An antibody Fv on a bacterial DUF4174 domain protein: what each mutation did at the interface

The target here is a DUF4174 domain-containing protein from Bacteria, and the binder is an antibody Fv, one heavy-chain and one light-chain variable domain. Residue numbers run sequentially along each chain as shown, so they are not Kabat or IMGT numbers.

Target sequence: MVGLNSGQPQGTLDLATYNWKNRLLLVFAPREEDETYQNFMEKLQGQEDEITDRDLIIFSIFESGESRLRDSSIDQHSAASLRNRFSIQPGQFIVVLVGKGGGEKLRRKSEVELKEIFSLIDSMPMRQREMRERSVFQLH

Starting Fv, heavy chain and light chain: VH: QVQLVESGGGLIQPGGSLRLSCAVSGFTFSSYAMTWVRQAPGKGLEWVSVIVPTGETYYADSVVGRFTISRDNSKNTLYLQMNSLRAEDTAVYYCASYKYSSGGSSYIDYWGQGTLVTVSS VL: DIQMTQSPSTLSASVGDRVTITCRASQSIFIYLAWYQQKPGKAPKLLIYDASNLQSGVPSRFSGSGSGTEFTLTISSLQPDDFATYYCQQGYDDSLYTFGQGTKVDIK

The two are predicted to dock like this:
């Protein structure tokens, strides 16, 4: 096997920069016009506080077209590398949740409700300790 | 050759303080999450605390507020400051490092030899 | 917190026996389970990560299986060197790495 992790990062996107800072929601689709993708992204509207509270960052990663991280473009080499790393086949819509330590926590081939993703995150002991610690720091 | 060498254990009275050190060599220390795991005599392994590469710290409920994990990346050294010690803290304390699998999970890759802390009047 | 329960707590077996140790998680942890061996007076040693991946240098008589909430460590033909205590550990939670209570394997 060629050492993809050691031989591929030539100024491309590196998910390791988010380790221990953010949870990642990787939304894979064939293209931006995909109906399942569009339906999923509509559900994110108005959820910014809930997303931010969980340190969650949303990636849109397309087989064709312009992949995105927030408002920034992801170059096509990086998008293809991520699709390969997560074994995404042509034509698939897949949602992957990645924890702060870099481990895959959830994978769904179909539309998933954002509340289900939030509930999964909130069930994790790391998240529960984060919520307690943030509450303690806000004591007055 | 990876080495994790704990030191600073000993006998202390309840309510006392002790600082453990772990000298690390053989890998890029600053890139790893580092942890303390303890084992009371005749008992199983208990996770104590972790410090991640970006500096965030997490603690087991049994030690939060009393123990402080820290690291000095320039010295390749992990620390555990233990305050308000109790008899229940008596254990061998292991320094350990985490590694990512290719599947993205974390597991303990390297363990030190342990240092004994005895809390007794 | 994610509770990890091992069974049995202790077992006795003869050289050559097939030994099976189980570990149950209180919630799904996918495949993010590791197995460790600890001999008296020594630090634990990693045997298996991601439920089934054998760590380099570990004899092939060791194997792991399972996903979700049920996991198994198997020693296909017990050797004298395998007299030890075995621990499972979940790596699902990025900050809390709970261990099972351990399984002591005594050689008859």
């Amino acid at each position: 096997m060629v050492g993809l992790n050691s031989g591929q990062p030539q100024g491309t996107l590196d998910l390791a920069t988010y380790n221990w800072k953010n949870r990642l929601l990787l939304v894979f689709a064939p293209r931006e016009e995909d109906e399942t993708y569009q339906n999923f992204m509509e559900k994110l509207q108005g959820q910014e506080d809930e997303i931010t509270d969980r340190d969650l960052i949303i990636f849109s990663i397309f087989e064709s077209g312009e992949s995105r991280l927030r408002d920034s473009s992801i170059d096509q080499h990086s998008a293809a590398s991520l699709r390969n790393r997560f074994s995404i086949q042509p034509g698939q819509f897949i949602v992957v949740l990645v924890g702060k330590g870099g481990g895959e926590k959830l994978r769904r081939k179909s539309e998933v409700e954002l509340k289900e993703i939030f509930s999964l995150i909130d069930s994790m002991p790391m998240r529960q300790r984060e919520m307690r610690e943030r509450s303690v720091f806000q004591l007055h | 050759q990876v080495q994790l060498v704990e030191s600073g254990g000993g006998l202390i009275q309840p309510g006392g303080s002790l600082r453990l050190s772990c000298a690390v060599s053989g890998f890029t220390f600053s890139s790893y999450a580092m942890t303390w795991v303890r084992q009371a005599p005749g008992k199983g392994l208990e996770w104590v605390s972790v410090i991640v590469p970006t500096g965030e710290t997490y603690y087991a409920d049994s030690v939060v507020g009393r123990f402080t994990i820290s690291r000095d990346n320039s010295k390749n050294t992990l620390y555990l400051q233990m305050n308000s010690l109790r008899a229940e803290d008596t254990a061998v304390y292991y320094c350990a490092s985490y590694k990512y699998s290719s599947g993205g999970s974390s597991y303990i890759d390297y363990w030190g030899q342990g240092t004994l802390v005895t809390v007794s009047s | 917190d994610i509770q990890m329960t091992q069974s049995p707590s202790t077992l006795s077996a003869s050289v050559g026996d097939r030994v099976t140790i189980t570990c149950r998680a209180s919630q799904s942890i996918f495949i993010y389970l590791a197995w460790y061996q600890q001999k008296p007076g020594k630090a634990p040693k990693l045997l298996i990560y991601d439920a089934s991946n054998l760590q380099s240098g570990v004899p092939s008589r060791f194997s792991g299986s399972g996903s979700g909430t049920e996991f198994t460590l198997t020693i296909s033909s017990l050797q004298p060197d395998d007299f030890a205590t075995y621990y499972c550990q979940q790596g699902y939670d990025d900050s809390l790495y709970t261990f099972g209570q351990g399984t002591k394997v005594d050689i008859k």

None of this was measured: a computational model predicted how the two proteins meet, and every change in binding below comes from its scoring of those predicted interfaces.

In the starting design, the heavy chain covered target Trp20. Heavy-chain Val52 and Pro53 lay against that tryptophan, Thr54 sat on target Lys21, and Tyr58 reached target Met126. Heavy-chain Tyr100 touched Asn19, Trp20 and Gly101 of the target and hydrogen bonded to the first two, while Gly104 made a backbone-to-backbone hydrogen bond with target Gly103. The light chain covered the loop and strand from Lys100 to Lys105, plus Pro125 and Met126. Its Asp94 was the busiest residue: it formed a salt bridge with target Lys105, and its side chain hydrogen bonded to the backbone of Lys100 and Gly101. Light-chain Phe30, Tyr32 and Tyr92 lay along Glu104 and Lys105, with Asp93, Ser95 and Leu96 near Pro125 and Met126.

The first mutant combined two mutations, heavy-chain alanine 33 to proline and light-chain serine 95 to valine. It was computed to be favorable and became the parent sequence. Ala33, in CDR-H1, had only grazed target Trp20, whereas Pro33 rested firmly against it. In CDR-L3, Ser95 had touched Met126, and Val95 touched both Met126 and Trp20. Heavy-chain Asp61 also gained a salt bridge with target Arg129. The likely reason is more nonpolar surface against Trp20, though the pair was not separated.

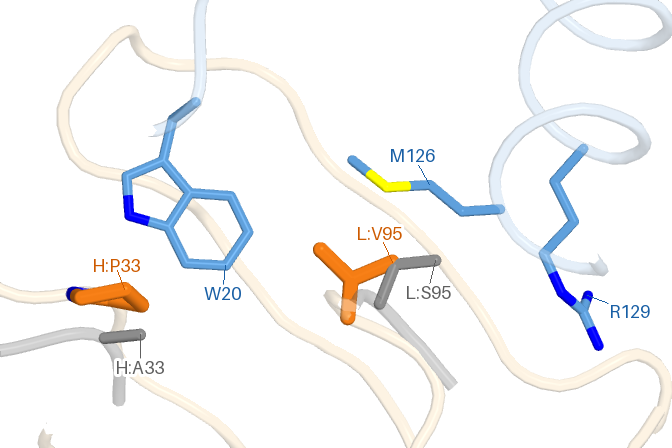
Close-up of light-chain serine 95 to valine and heavy-chain alanine 33 to proline, with the old side chains in gray, the new ones in orange and target residues Trp20, Met126 and Arg129 in blue. The close-ups each come from a single predicted structure, whose polar contacts are dashed; the description keeps to bonds found in a majority of the models.

Next came heavy-chain serine 102 to alanine with light-chain glycine 91 to serine. This double mutant was computed to be favorable too, and both mutations were carried forward. Residue 102, in CDR-H3, came only marginally near target Arg85 before and after, and residue 91, in CDR-L3, had no lasting contact with the target in either form. The contacts therefore don't explain the gain.

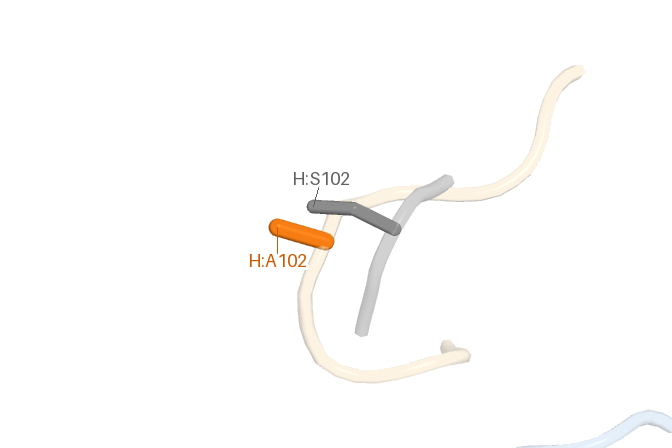
Close-up of heavy-chain serine 102 to alanine, with no target residue close enough to be drawn.

The third mutant changed two CDR-L3 neighbors, light-chain tyrosine 92 to glutamate and aspartate 94 to asparagine. It was computed to be strongly unfavorable, and the parent sequence stayed as it was. Tyr92 had lain on target Lys105 and Met124, with hydrogen bonds to Lys105 from both its backbone and its side chain. Asp94 had held its salt bridge with Lys105 and its hydrogen bonds to the Lys100 and Gly101 backbone. With both replaced, the model could not place the binder reliably, so there are no new contacts to read. One plausible factor is that asparagine has no charge to pair with Lys105, but the two mutations can't be told apart.

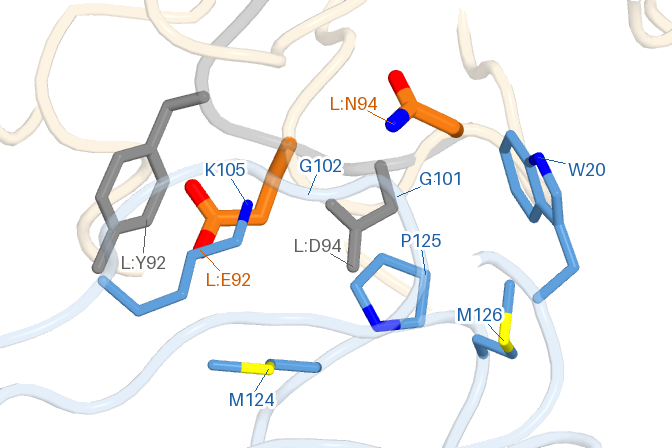
Close-up of light-chain aspartate 94 to asparagine and tyrosine 92 to glutamate, with target residues Trp20, Gly101, Gly102, Lys105, Met124, Pro125 and Met126.

Heavy-chain tyrosine 58 to phenylalanine was then paired with light-chain serine 91 to aspartate. The result was computed to be unfavorable, so neither was kept. In CDR-H2, Phe58 still covered target Met126 and Arg129, just as Tyr58 had. Asp91 came only loosely near Lys105. Elsewhere, heavy-chain Tyr100 settled on Trp20 and light-chain Asp93 on Met124, but heavy-chain Glu56 ended up close to target Glu130. Those like charges may have cost something, although the contacts give no clear verdict on either mutation.

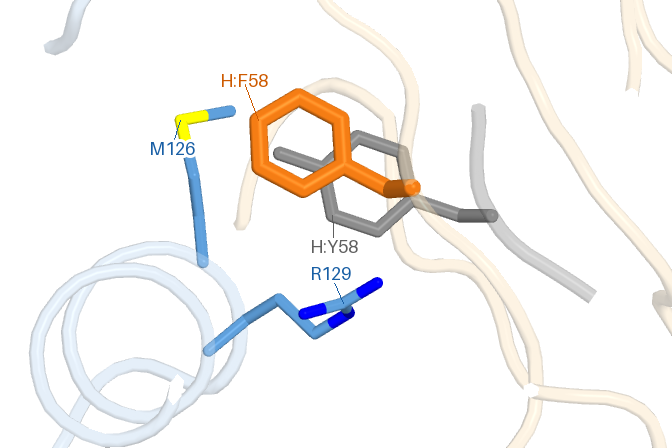
Close-up of heavy-chain tyrosine 58 to phenylalanine, with target residues Met126 and Arg129.

The fifth mutant carried heavy-chain glycine 104 to leucine and light-chain aspartate 94 to tyrosine. It was computed to be unfavorable, and the parent sequence was retained. Leu104 kept the backbone-to-backbone hydrogen bond with target Gly103. Tyr94 covered Trp20, Lys100, Gly101 and Met126, a broader footprint than Asp94 had, but it lost the salt bridge with Lys105 and the hydrogen bonds to the loop backbone. Heavy-chain Tyr100 also lost its hydrogen bond to Trp20, and the Tyr92 side chain lost its own to the Lys105 backbone. Light-chain Ile2 and Asp93 picked up contacts with Pro125 and Met126. The simplest inference is that extra aromatic surface did not make up for the missing negative charge, with Leu104 as a possible contributor.

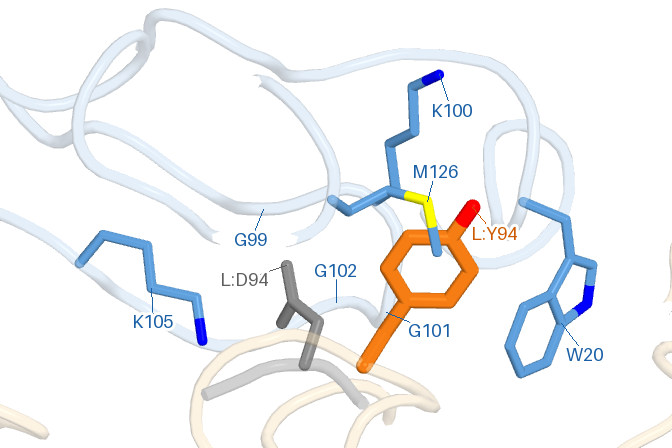
Close-up of light-chain aspartate 94 to tyrosine, with target residues Trp20, Gly99, Lys100, Gly101, Gly102, Lys105 and Met126.

Heavy-chain proline 53 to phenylalanine was tested alone. It was computed to be strongly unfavorable and was dropped. Pro53, in CDR-H2, had rested on target Trp20; Phe53 left it and lay on Thr17 instead. The hydrogen bonds from heavy-chain Tyr100 to Trp20 and from the light-chain Tyr92 side chain to the Lys105 backbone disappeared as well. Phenylalanine is much bulkier than proline, and probably did not fit in the same space beside Trp20.

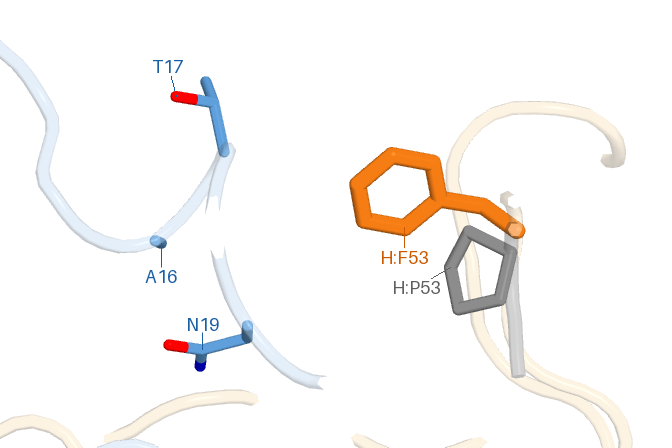
Close-up of heavy-chain proline 53 to phenylalanine, with the old binder laid onto the new pose and target residues Ala16, Thr17 and Asn19.

Another double mutant joined heavy-chain proline 33 to tyrosine with light-chain tyrosine 32 to isoleucine. It was computed to be unfavorable, leaving the parent sequence unchanged. Tyr33 stayed on Trp20 and its side chain added a hydrogen bond to the backbone of target Gly101. On the light chain, Tyr32 had hydrogen bonded to the Glu104 backbone and covered that residue, while Ile32 merely brushed it. The whole binder shifted, with Pro53 leaving Trp20 and a new salt bridge forming between light-chain Asp93 and target Arg129. Isoleucine cannot make a side-chain hydrogen bond, which may explain part of the loss; Tyr33 could account for some of it too.

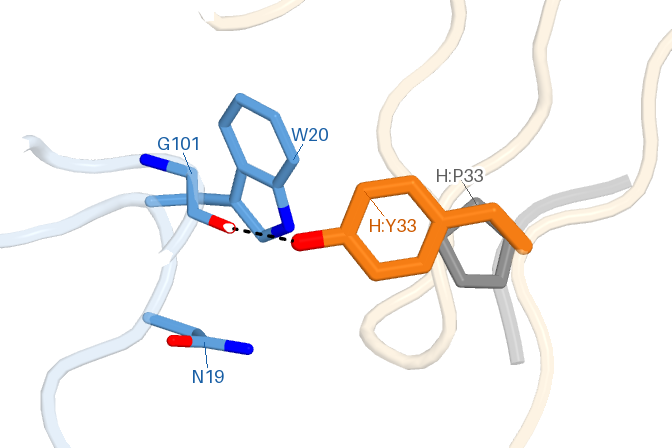
Close-up of heavy-chain proline 33 to tyrosine, with the old binder laid onto the new pose and target residues Asn19, Trp20 and Gly101.

Heavy-chain glycine 103 to serine and light-chain phenylalanine 30 to leucine were introduced together. This mutant was computed to be favorable, and it replaced the parent sequence with both mutations in place. Residue 103 stayed at the fringe of the target's Gly102 to Glu104 stretch. In CDR-L1, Phe30 had by then only skimmed Glu104, while Leu30 lay on Lys105. Light-chain Ile2 gained contact with Pro125 and Asp93 gained a salt bridge with Arg129, at the price of the Tyr100 hydrogen bond to Trp20 and the Tyr92 side-chain bond to the Lys105 backbone. The new charge pair is a reasonable candidate for the gain, but neither mutation can claim it alone.

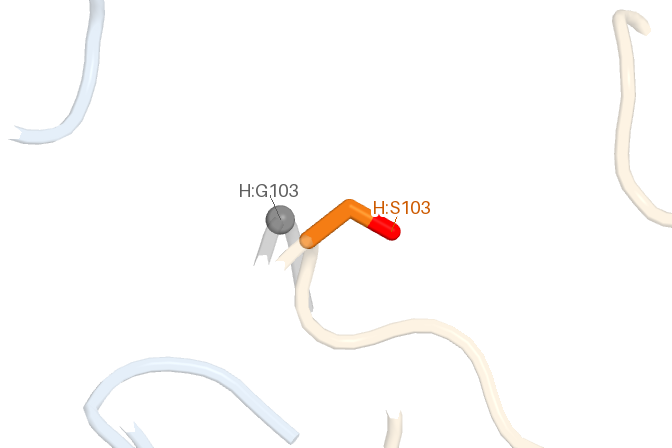
Close-up of heavy-chain glycine 103 to serine, with no target residue close enough to be drawn.

The ninth mutant put tyrosine at two contact positions, replacing heavy-chain valine 52 and light-chain leucine 30. It was computed to be strongly unfavorable, and neither mutation was adopted. Val52 had sat on Trp20 and Leu30 on Lys105. The model gave no trustworthy placement for the mutant, so the new contacts are unknown. Crowding by the larger side chains is a fair guess, without saying which one mattered more.

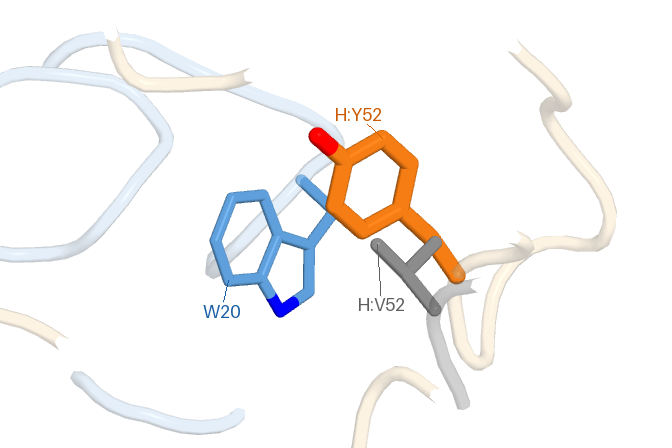
Close-up of heavy-chain valine 52 to tyrosine, with target residue Trp20.

Light-chain tyrosine 92 to histidine was combined with aspartate 94 to valine. The pair was computed to be strongly unfavorable and went no further. His92 kept the backbone hydrogen bond to Lys105 and the contact with Met124, but no longer covered Lys105. Val94 touched only Trp20, having given up the Lys105 salt bridge, the hydrogen bond to the Gly101 backbone and the contacts with Lys100, Gly101 and Met126. The binder shifted, and heavy-chain Asp61 took over the salt bridge with Arg129 from light-chain Asp93. Valine's lack of charge opposite Lys105 is a likely part of the problem, with His92 an unresolved partner.

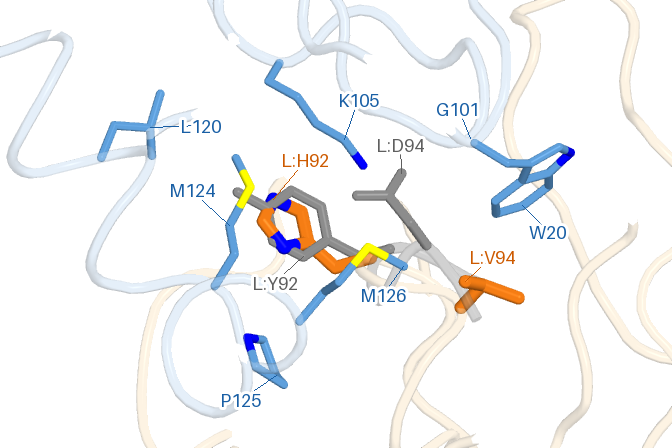
Close-up of light-chain aspartate 94 to valine and tyrosine 92 to histidine, with target residues Trp20, Gly101, Lys105, Leu120, Met124, Pro125 and Met126.

Heavy-chain tyrosine 100 to threonine came with light-chain aspartate 94 to arginine. It was computed to be unfavorable, and the parent sequence held. Tyr100 had covered Trp20, but Thr100 had no durable contact with the target. Arg94 lay on Trp20 and lost the salt bridge with Lys105. The Asp93 salt bridge with Arg129 went too, despite new contacts from heavy-chain Thr54 and Tyr59 and light-chain Gln27. Arginine carries the same charge as Lys105, so this swap probably hurt, and the loss of an aromatic ring at 100 may have added to it.

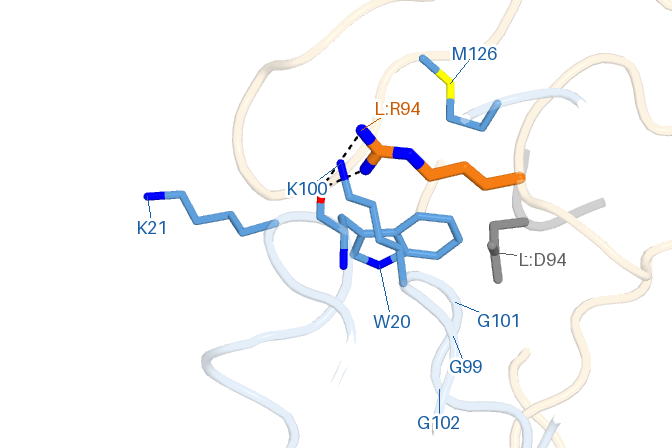
Close-up of light-chain aspartate 94 to arginine, with target residues Trp20, Lys21, Gly99, Lys100, Gly101, Gly102 and Met126.

Light-chain aspartate 94 to glutamate, made alone, was computed to be neutral, neither favorable nor unfavorable, and was not carried forward. Glu94 kept the salt bridge with Lys105 and the hydrogen bond to the Gly101 backbone, added one to the Lys100 backbone, and touched Gly99 as well. The shared negative charge probably explains why the two behaved alike.

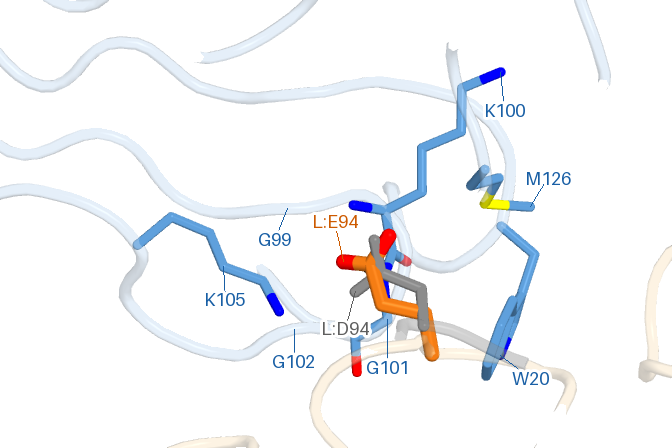
Close-up of light-chain aspartate 94 to glutamate, with target residues Trp20, Gly99, Lys100, Gly101, Gly102, Lys105 and Met126.

Heavy-chain valine 52 to alanine with serine 105 to leucine was also computed to be neutral, and the parent sequence was kept. Ala52 still rested on Trp20, and residue 105, in CDR-H3, stayed marginal, moving from the edge of Gly103 to the edge of Gly102. The light-chain Asp94 backbone gained a hydrogen bond to Trp20. Both Val52 and Ala52 are small and nonpolar, which fits the lack of change.

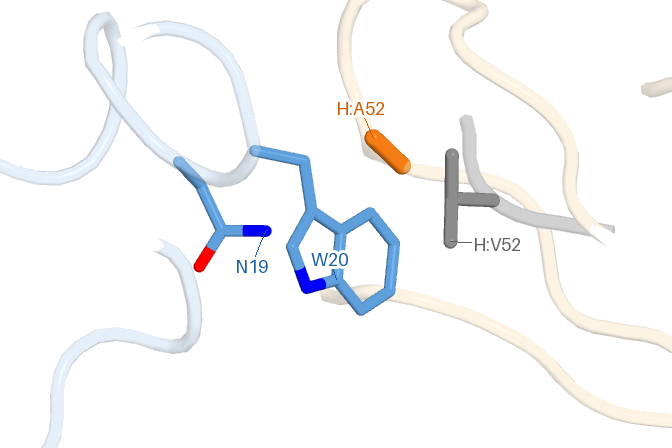
Close-up of heavy-chain valine 52 to alanine, with target residues Asn19 and Trp20.

Heavy-chain tyrosine 100 to phenylalanine, a single mutation, was computed to be favorable and entered the parent sequence. Both side chains lay on Trp20. Tyr100 no longer had a hydrogen bond to the target in this parent, so removing its hydroxyl gave up no such bond, and a less polar ring probably suits the tryptophan better.

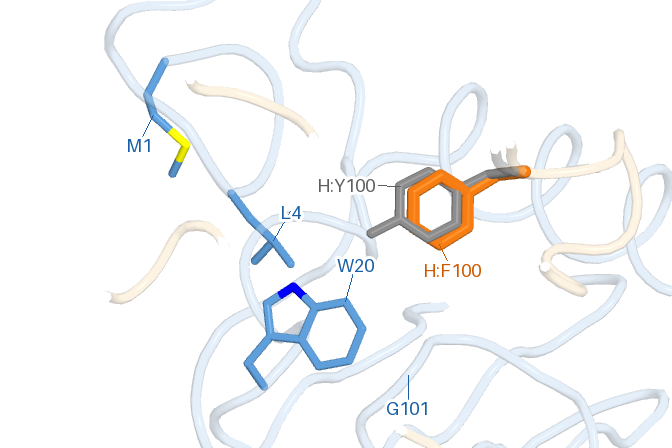
Close-up of heavy-chain tyrosine 100 to phenylalanine, with target residues Met1, Leu4, Trp20 and Gly101.

Heavy-chain proline 33 to glutamate, again alone, was computed to be strongly unfavorable and was rejected. Glu33 still touched Trp20, and heavy-chain Tyr58, Phe100 and Gly104 gained contacts. On the light chain, however, Asp1 and Asp93 both lost salt bridges with Arg129, and Ile2 lost Pro125. A charged side chain is probably a poor match for the nonpolar surface of Trp20.

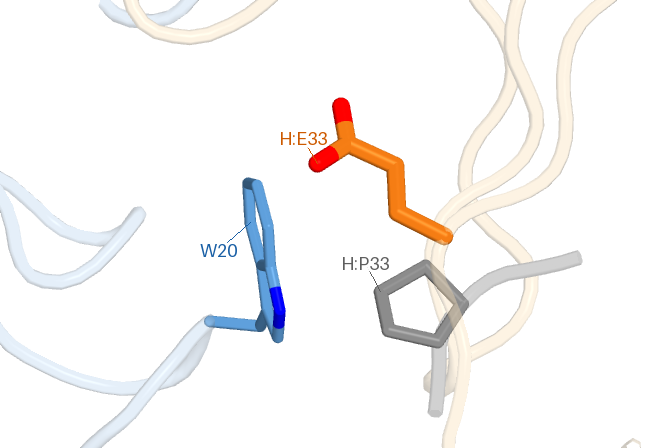
Close-up of heavy-chain proline 33 to glutamate, with target residue Trp20.

The best design was therefore the phenylalanine 100 mutant. It carries heavy-chain Pro33, Phe100, Ala102 and Ser103 and light-chain Leu30, Ser91 and Val95, and is computed to be strongly favorable relative to the starting Fv.

Best design, heavy chain and light chain: VH: QVQLVESGGGLIQPGGSLRLSCAVSGFTFSSYPMTWVRQAPGKGLEWVSVIVPTGETYYADSVVGRFTISRDNSKNTLYLQMNSLRAEDTAVYYCASYKFSASGSSYIDYWGQGTLVTVSS VL: DIQMTQSPSTLSASVGDRVTITCRASQSILIYLAWYQQKPGKAPKLLIYDASNLQSGVPSRFSGSGSGTEFTLTISSLQPDDFATYYCQQSYDDVLYTFGQGTKVDIK

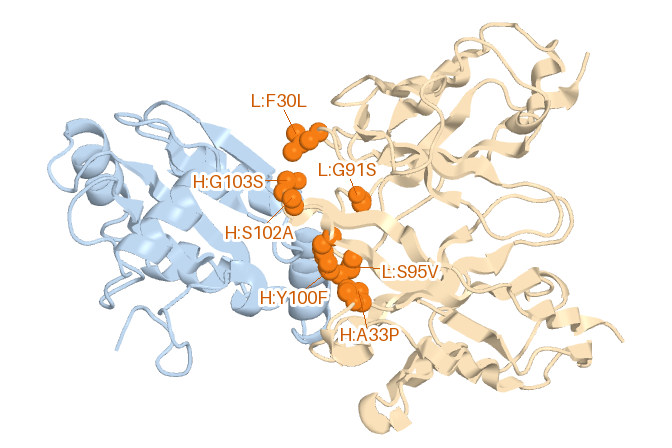
The whole final complex, with the target in pale blue, the binder in pale orange and the side chains that differ from the start as orange spheres.

So what does this target want from a binder? Above all, the predictions favor compact, nonpolar heavy-chain residues around Trp20. Proline served well at 33 and 53, while glutamate at 33 and phenylalanine at 53 each failed alone. Valine or alanine seemed equally acceptable at 52, but tyrosine there was part of a failed pair. At 100, phenylalanine beat tyrosine directly, and threonine appeared only in a losing pair.

On the light chain, they favor a negative charge at 94, facing Lys105 and the Lys100–Gly101 backbone. Aspartate and glutamate were equivalent; asparagine, tyrosine, valine and arginine all lost, though always alongside another mutation. Keeping Tyr92 and Tyr32 looks prudent for the same stretch, since their replacements appeared only in losing pairs. Leucine at 30 and valine at 95 arrived in winning pairs, so their individual value is less certain. Asp93 was never varied, but its salt bridge with Arg129 in the best design is a reason to leave it alone. What to avoid, then, is bulk at 53, charge at heavy-chain 33, and anything at light-chain 94 that gives up the negative charge.